# Mutating a nanobody against an RCK N-terminal domain

The target was an RCK N-terminal domain-containing protein from Bacilli.

Target sequence: MANSHQQQSFAVLGLGKFGMALPMALLQADQDVFLVIDSNEEVVNDVAHLVTHAVIADATDEDELRDLDIGSFDHVFVTMGENVEGSIITTMLAKKIGAPDVTTRANN

Starting nanobody, numbered sequentially along the chain: DVQLQASGGGSVQAGGSLRLSCVASQNLNRMYLIGWYRQVPGSQRERVALIRDDRTKYAGSVEGRFTISRDNAKNSIYLQMNNLKPEDSAVYYCRAIIIRSYWGQGTQVTVSS

Backbone model:
């Protein structure tokens, strides 16, 4: 008997210079729970009405990522734009915490 | 911006049960994460249980003994604590995350041997 899978969950850590382009493309392609995290309150407030969940958090802080249960998302995107060091740290943390699929878009 | 009122704490003998309640000032359906944490004086808060959408998770030390649940009609979050042990003694805080984290004021649980 085939297993039914209904939804995949996505988290986007940082909006960076890409703004909402990546989150919006993901939302249009998927009906799963969606979380966006950025440390900038204005950025989070601007997108809060456009995504399922938007949370103010420091994605380079391991305790904050654990508190948000980042490791249980099926797909985690790290898109912190110009912050290359932050992108590397956050990518390593998301993998350490147990996220099964971490994609980083931080080619300088 | 979100008020959380915790209650239900008290003193019980080891092996006893307590049910904690937390009433939110806003609709629970809008929240990303709802949870219970506990803290012993001088220590960091530790997560005991959480609900995210329809998923629940528990700390290993309480799994099988504690149950987190919610009643959306009453804007209430519960923690049923069974088979209590002295090491469960702590101040228990409810937490809700929507855009930012909000905490209840805490409720004391004391378990005597």
């Amino acid at each position: 008997m085939a297993n039914s899978h209904q939804q995949q969950s996505f988290a986007v850590l940082g909006l960076g210079k890409f703004g909402m382009a990546l989150p919006m493309a993901l939302l249009q392609a998927d009906q799963d729970v969606f979380l966006v995290i950025d440390s900038n309150e204005e950025v989070v407030n601007d997108v809060a009405h456009l995504v399922t969940h938007a949370v103010i958090a420091d994605a380079t802080d391991e305790d904050e990522l654990r508190d948000l249960d980042i490791g249980s998302f099926d797909h985690v995107f790290v898109t912190m734009g110009e912050n290359v060091e932050g992108s590397i740290i956050t990518t390593m943390l998301a993998k350490k915490i147990g996220a099964p699929d971490v994609t980083t878009r931080a080619n300088n | 911006d979100v008020q959380l009122q915790a209650s239900g704490g008290g003193s019980v003998q080891a092996g006893g049960s307590l049910r904690l309640s937390c009433v939110a000032s806003q609709n629970l359906n809008r929240m990303y994460l709802i949870g219970w944490y506990r803290q012993v004086p001088g220590s960091q808060r530790e997560r005991v249980a959480l609900i995210r959408d329809d998923r629940t998770k528990y700390a290993g030390s309480v799994e099988g003994r504690f149950t987190i649940s919610r009643d959306n009609a009453k804007n209430s979050i519960y923690l049923q604590m069974n088979n209590l042990k002295p090491e469960d003694s702590a101040v228990y805080y409810c937490r809700a995350i929507i855009i930012r984290s909000y905490w209840g004021q805490g409720t004391q649980v004391t378990v005597s041997s």

All structures and outcomes here came from computation, and no affinity was measured.

## M31N

M31N sharply reduced predicted affinity. Met31, in CDR1, had only grazed the target's His53, yet with the shorter, polar asparagine the complex could not be modelled reliably. So slight a contact did not explain the loss.

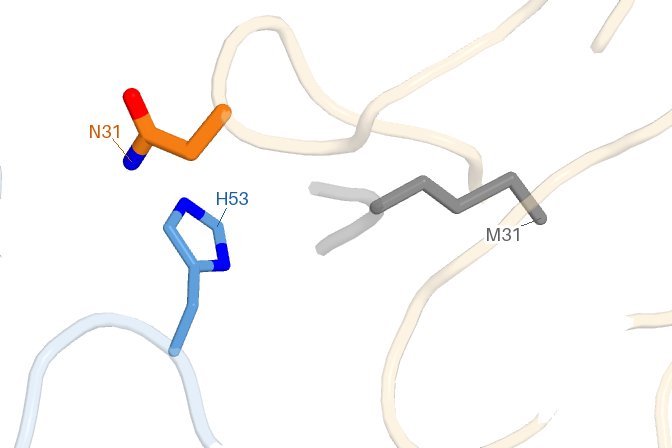
M31N near target His53, overlaid on the earlier pose, with the old side chain gray, the new one orange and target residues blue. Throughout, dashed lines are the polar contacts of just the one model drawn; the discussion ignores those that don't recur across predictions.

## D53Q

D53Q left predicted binding essentially unchanged. Neither aspartate nor the longer, neutral glutamine at this CDR2 position held a steady contact with the target. The starting sequence remained the working design.

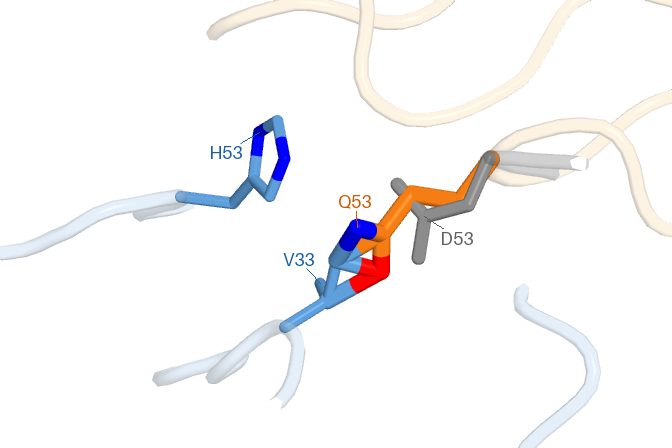
D53Q with target Val33 and His53.

## I97V + R100D

With I97V + R100D, both in CDR3, predicted affinity held about level, and the pair was not kept. Ile97 had packed against target Val55 and Leu68, whereas the smaller valine reached only Val55. Arg100 had formed a salt bridge with target Glu41, while aspartate merely brushed target Ile56.

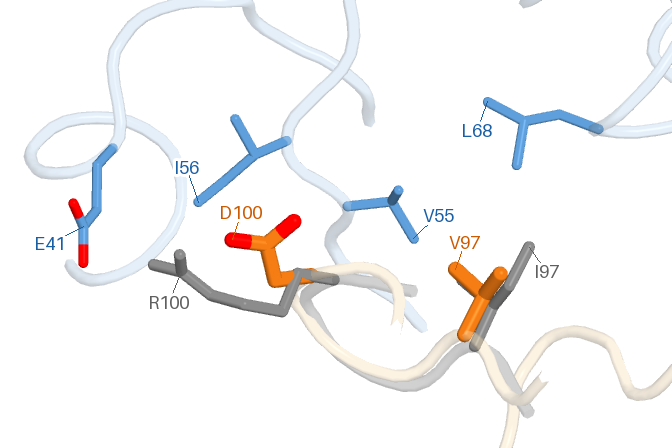
I97V + R100D with target Glu41, Val55, Ile56 and Leu68.

## R100I

R100I made the modelled interaction much weaker, leaving no dependable pose. Isoleucine could not pair with target Glu41, but aspartate had also given up that salt bridge at little net cost. Perhaps this position needed a polar side chain more than a positive one.

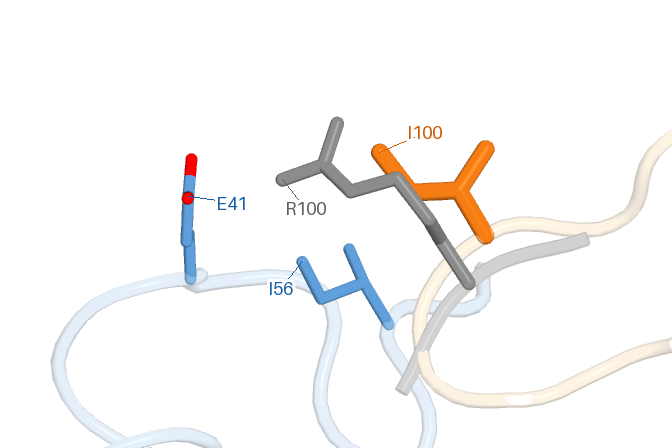
R100I with target Glu41 and Ile56.

## Y32F + I97P + I98L

Predicted affinity fell steeply with Y32F + I97P + I98L, and the binder's placement became uncertain. Tyr32, in CDR1, had rested on target Leu35, His53, Leu68 and Phe73 and hydrogen-bonded to the Leu68 backbone. Ile98 had only skimmed target Ala54 and Val55. Proline in place of Ile97 may have distorted CDR3 where it met the target's strand, though no mutation was isolated.

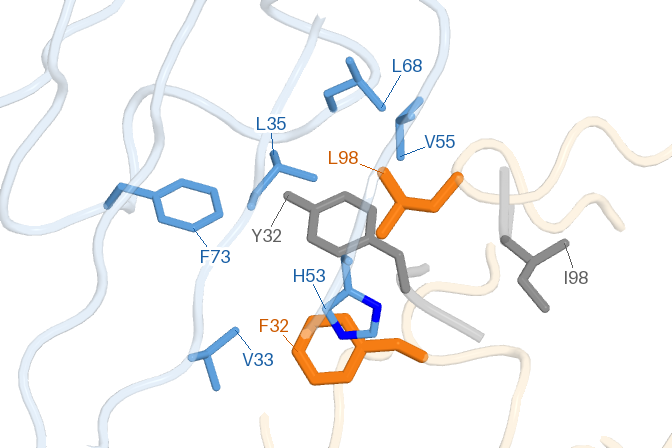
Y32F and I98L, overlaid on the earlier pose, with target Val33, Leu35, His53, Val55, Leu68 and Phe73.

## R95G

R95G was expected to reduce affinity greatly, and gave no reliable complex. Arg95, at the base of CDR3, had formed a salt bridge with target Asp67. Glycine removed the positive charge and may also have loosened the loop.

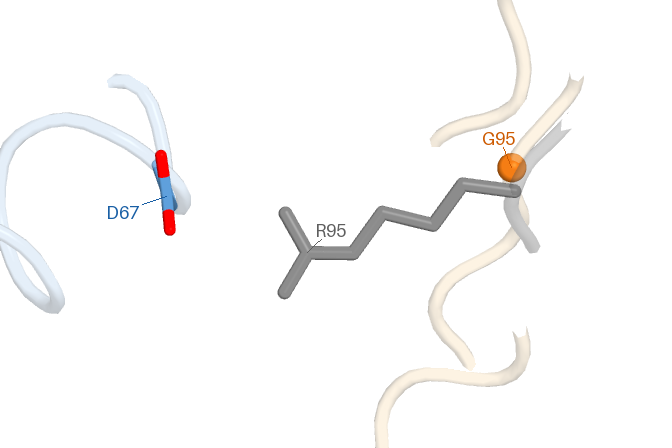
R95G with target Asp67.

## Y32K + L33E + R52L

Y32K + L33E + R52L gave far weaker predicted binding and no trustworthy pose. Charges replaced Tyr32 and Leu33, which had both packed on target Leu68. In CDR2, leucine replaced an arginine that had paired with target Asp69, hydrogen-bonded to Ser72 and lain against Phe73. Either mismatch, charge on a greasy patch or grease beside polar partners, could have contributed.

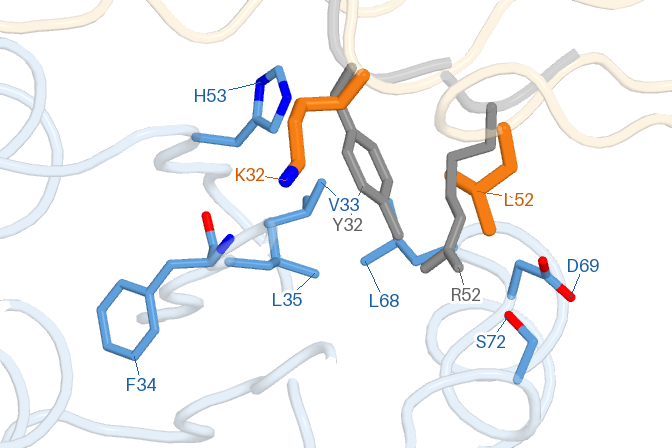
Y32K and R52L, overlaid on the earlier pose, with target Val33, Phe34, Leu35, His53, Leu68, Asp69 and Ser72.

## K57R

K57R made little difference to predicted affinity and was not retained. Lys57, in CDR2, had packed against target Asp69 and formed a salt bridge with it. Arginine lost the packing but preserved the charge pair.

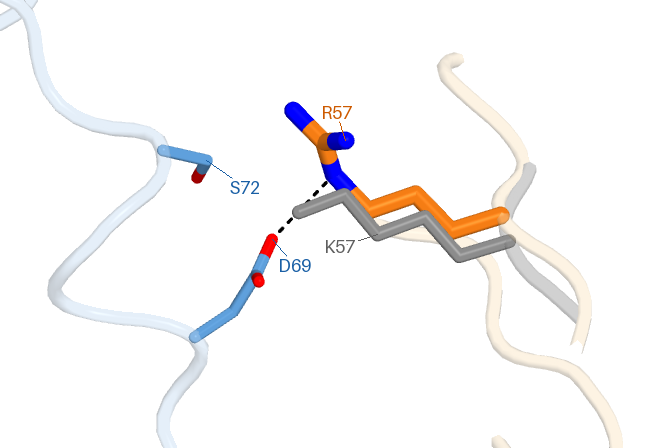
K57R with target Asp69 and Ser72.

## Y32P + R55I + I99V

The modelled interaction weakened with Y32P + R55I + I99V, and the pose was uncertain. Proline removed Tyr32's ring from the target's hydrophobic patch, while Arg55, in CDR2, had only brushed target Ser72. Valine shortened Ile99, which had packed on target Ile56 and bonded to it backbone to backbone. The blame could not be divided.

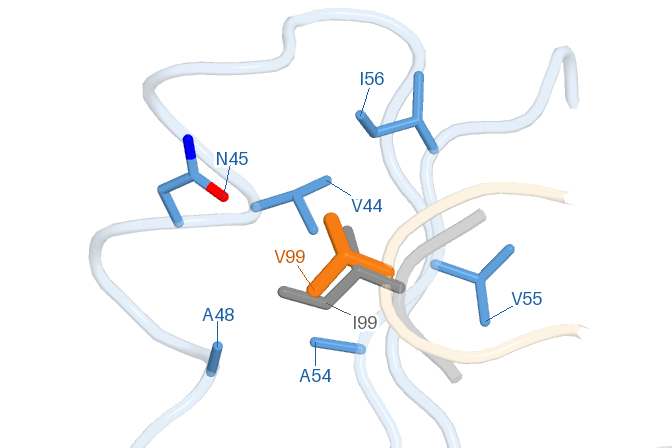
I99V with target Val44, Asn45, Ala48, Ala54, Val55 and Ile56.

## L33R

L33R caused a large drop in predicted affinity, with no convincing pose. Leu33, in CDR1, had packed on target Leu68. Since glutamate here had also appeared in a much weaker variant, the site probably disfavored charge of either sign.

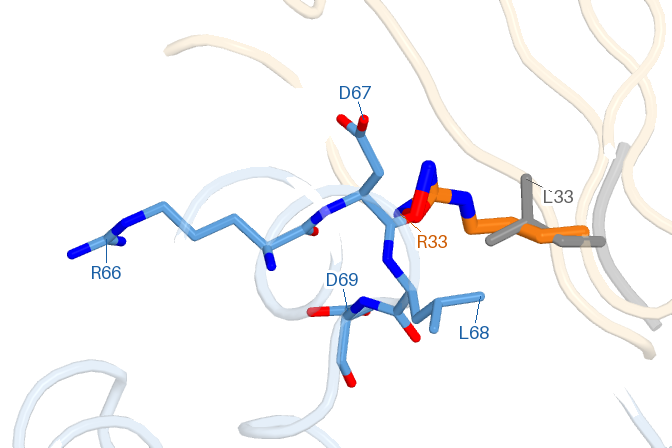
L33R with target Arg66, Asp67, Leu68 and Asp69.

## I97P + I99N

Predicted binding was much weaker with I97P + I99N, which could not be placed with confidence. The two isoleucines had covered target Val55, Ile56 and Leu68. Asparagine offered less hydrophobic surface, and proline restricted the backbone, so packing and strand pairing may both have suffered.

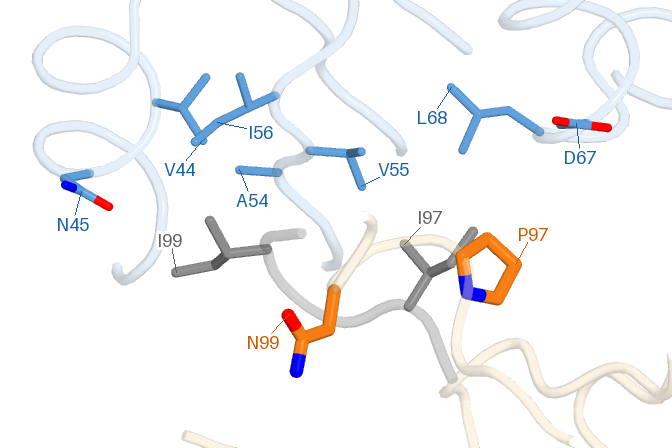
I97P + I99N, overlaid on the earlier pose, with target Val44, Asn45, Ala54, Val55, Ile56, Asp67 and Leu68.

## L50S

L50S scarcely moved predicted affinity. Leu50, in CDR2, had only grazed target Asp69, and serine made no steady contact. The binder's Leu33 also lost its packing on target Leu68 without evident cost. The working design was still the starting sequence.

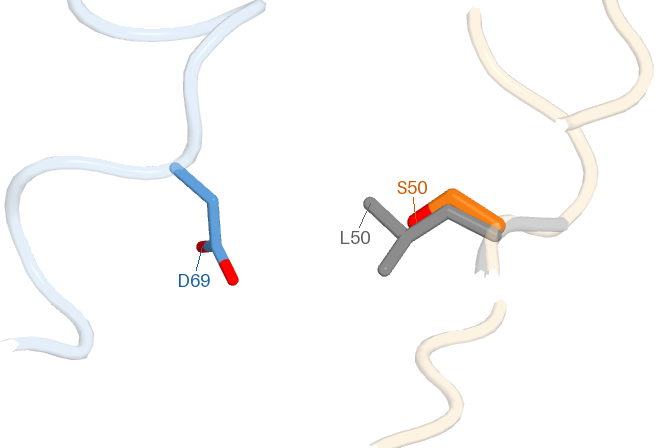
L50S with target Asp69.

## Y32F + K57G

Predicted affinity rose with Y32F + K57G, which became the working design. Phe32 gave up tyrosine's hydrogen bond but kept its packing partners and added target Val55, as suited a nonpolar ring. Gly57 lost contact with target Asp69, but the binder's Arg55 took up a salt bridge there and packed on target Ser72. Arg100 also settled against target Ile56. Neither mutation was tested alone, so the gain belonged to the pair.

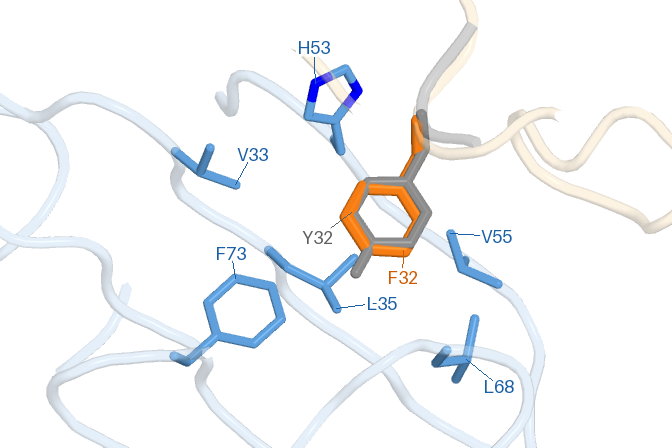
Y32F with target Val33, Leu35, His53, Val55, Leu68 and Phe73.

## R52G + I97F + I99L

R52G + I97F + I99L lowered predicted affinity drastically and left the pose unresolved. Glycine stripped away Arg52's contacts with target Asp69, Ser72 and Phe73. The CDR3 replacements stayed hydrophobic, but their different shapes may have fitted target Val55 and Ile56 poorly.

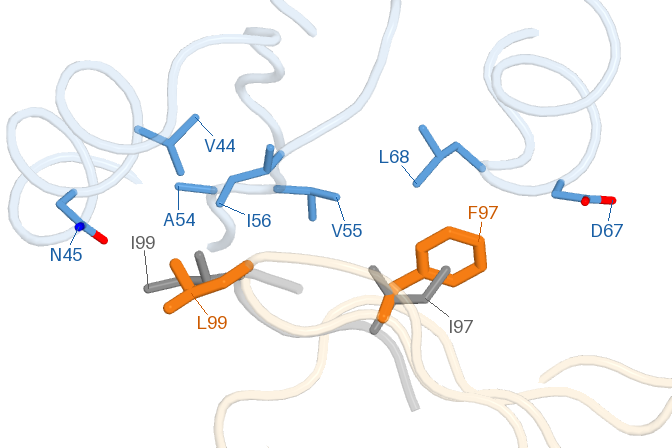
I97F and I99L with target Val44, Asn45, Ala54, Val55, Ile56, Asp67 and Leu68.

## R30N + M31N + D53Q

R30N + M31N + D53Q strengthened the modelled interaction, and all three were carried forward. Each original residue had lightly touched target His53, as Asn30 in CDR1 still did. Asn31 and Gln53 now made hydrogen bonds to His53 involving backbone atoms, and Gln53 packed on target Thr52.

The binder seemed to shift. Phe32 left target Leu35, His53 and Leu68, Leu33 packed on target His53, and framework Tyr37 packed on target Asp67 and bonded to its backbone. Alone in the starting sequence, M31N had been very unfavorable and D53Q neutral, so their effects apparently depended on the surrounding residues.

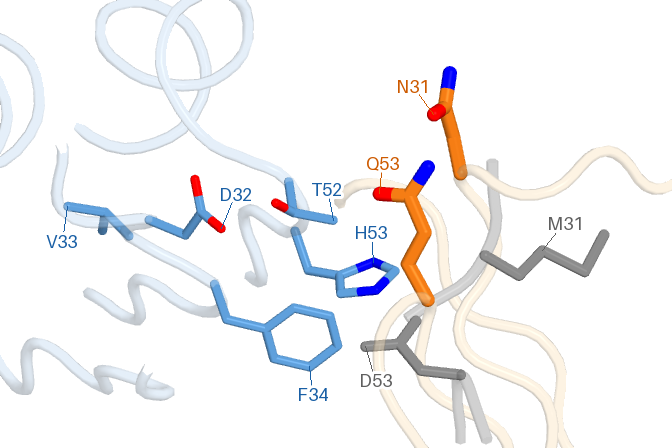
M31N and D53Q with target Asp32, Val33, Phe34, Thr52 and His53.

## R52A + D54Y + I99P

Predicted binding became far weaker with R52A + D54Y + I99P. Ala52 traded arginine's contacts with target Ser72 and Phe73 for packing on Phe34 and His53, while Tyr54 lay on target Phe34 as aspartate had. Pro99 still packed well and kept a backbone bond to target Ile56, but lost the one to Ala54, consistent with proline's missing amide hydrogen. Framework Arg47 also lost its bond to the backbone of target Arg66. The lost hydrogen bonds plausibly outweighed the new packing.

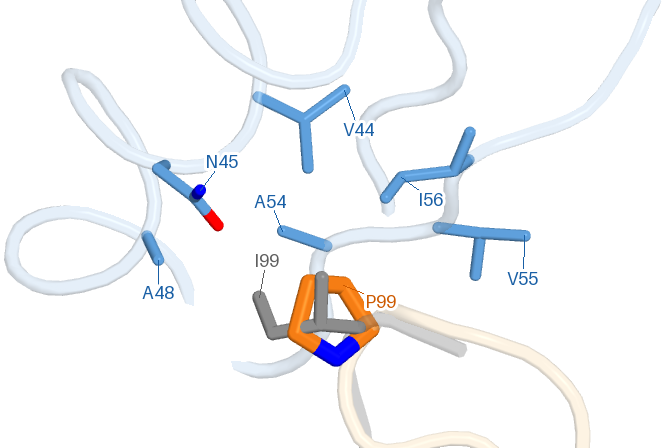
I99P with target Val44, Asn45, Ala48, Ala54, Val55 and Ile56.

## I98R

I98R was expected to enhance affinity and joined the working design. Ile98 had no steady contact by then, and arginine only brushed target Ala48 and Ala54. Elsewhere, Asn31 bonded to the backbone of target Thr52, and Arg52 bonded to target Ser9 and packed on His53. Lost were Asp54's packing on target Phe34, Ile99's on Ala54, and a salt bridge from Arg95 to target Glu64. The benefit was probably indirect, perhaps because arginine suited a position with little to pack against.

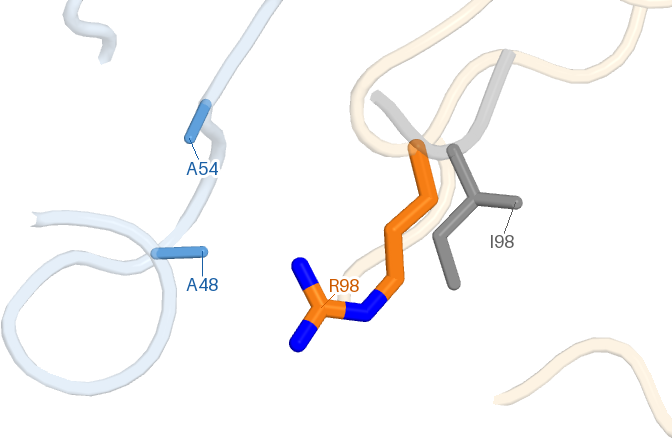
I98R with target Ala48 and Ala54.

## R100K

With R100K, predicted affinity stayed about the same, so arginine was retained. Lysine preserved the salt bridge to target Glu41, though not the packing on Ile56.

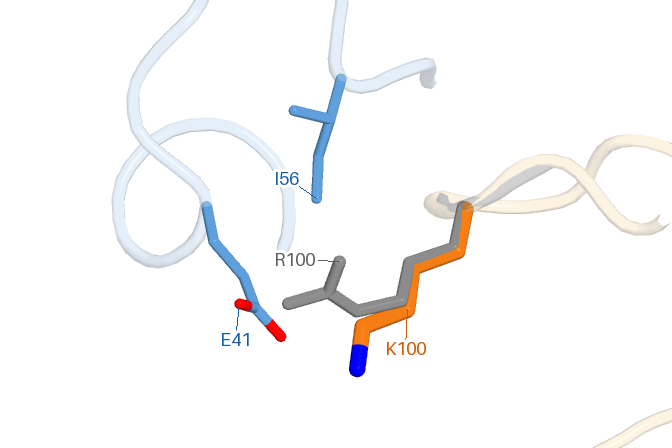
R100K with target Glu41 and Ile56.

## The resulting design

The best design carried R30N + M31N + Y32F + D53Q + K57G + I98R. Its predicted binding was far stronger than at the start, and its interface was modelled with confidence.

Final sequence: DVQLQASGGGSVQAGGSLRLSCVASQNLNNNFLIGWYRQVPGSQRERVALIRQDRTGYAGSVEGRFTISRDNAKNSIYLQMNNLKPEDSAVYYCRAIRIRSYWGQGTQVTVSS

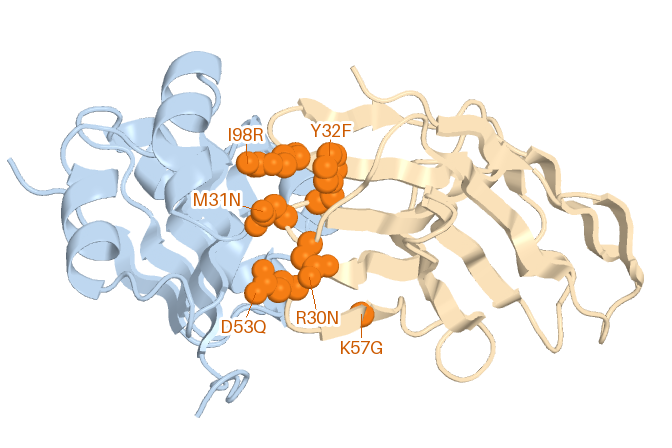
The final complex, with the target pale blue, the binder pale orange and the mutated side chains as orange spheres.

## What the predictions favored

The predictions favored a CDR3 paired backbone to backbone with target Ala54 and Ile56, with branched hydrophobic residues alongside: Ile97 on target Val55, and Ile99 on Val44 and Ile56. Between them, position 98 did better as arginine. Position 100 accepted arginine or lysine opposite target Glu41, but not isoleucine.

Around target Thr52 and His53, they favored Asn31 and Gln53, introduced together with Asn30, plus uncharged packing from Leu33. Phe32 arrived with Gly57 in a predicted gain, although neither was a main contact at the end. Arg52 reached target Ser9, His53, Ser72 and Phe73, and every variant replacing it fared much worse, always alongside other mutations.

The target's acidic stretch suited positive and hydrogen-bonding partners: the binder's Arg47 and Arg55 at Asp69, Tyr37 at Asp67 and Gln44 at Asp63. The predictions argued against glycine at binder position 95, charge at 33 and, less cleanly because it never came alone, proline at 32, 97 or 99.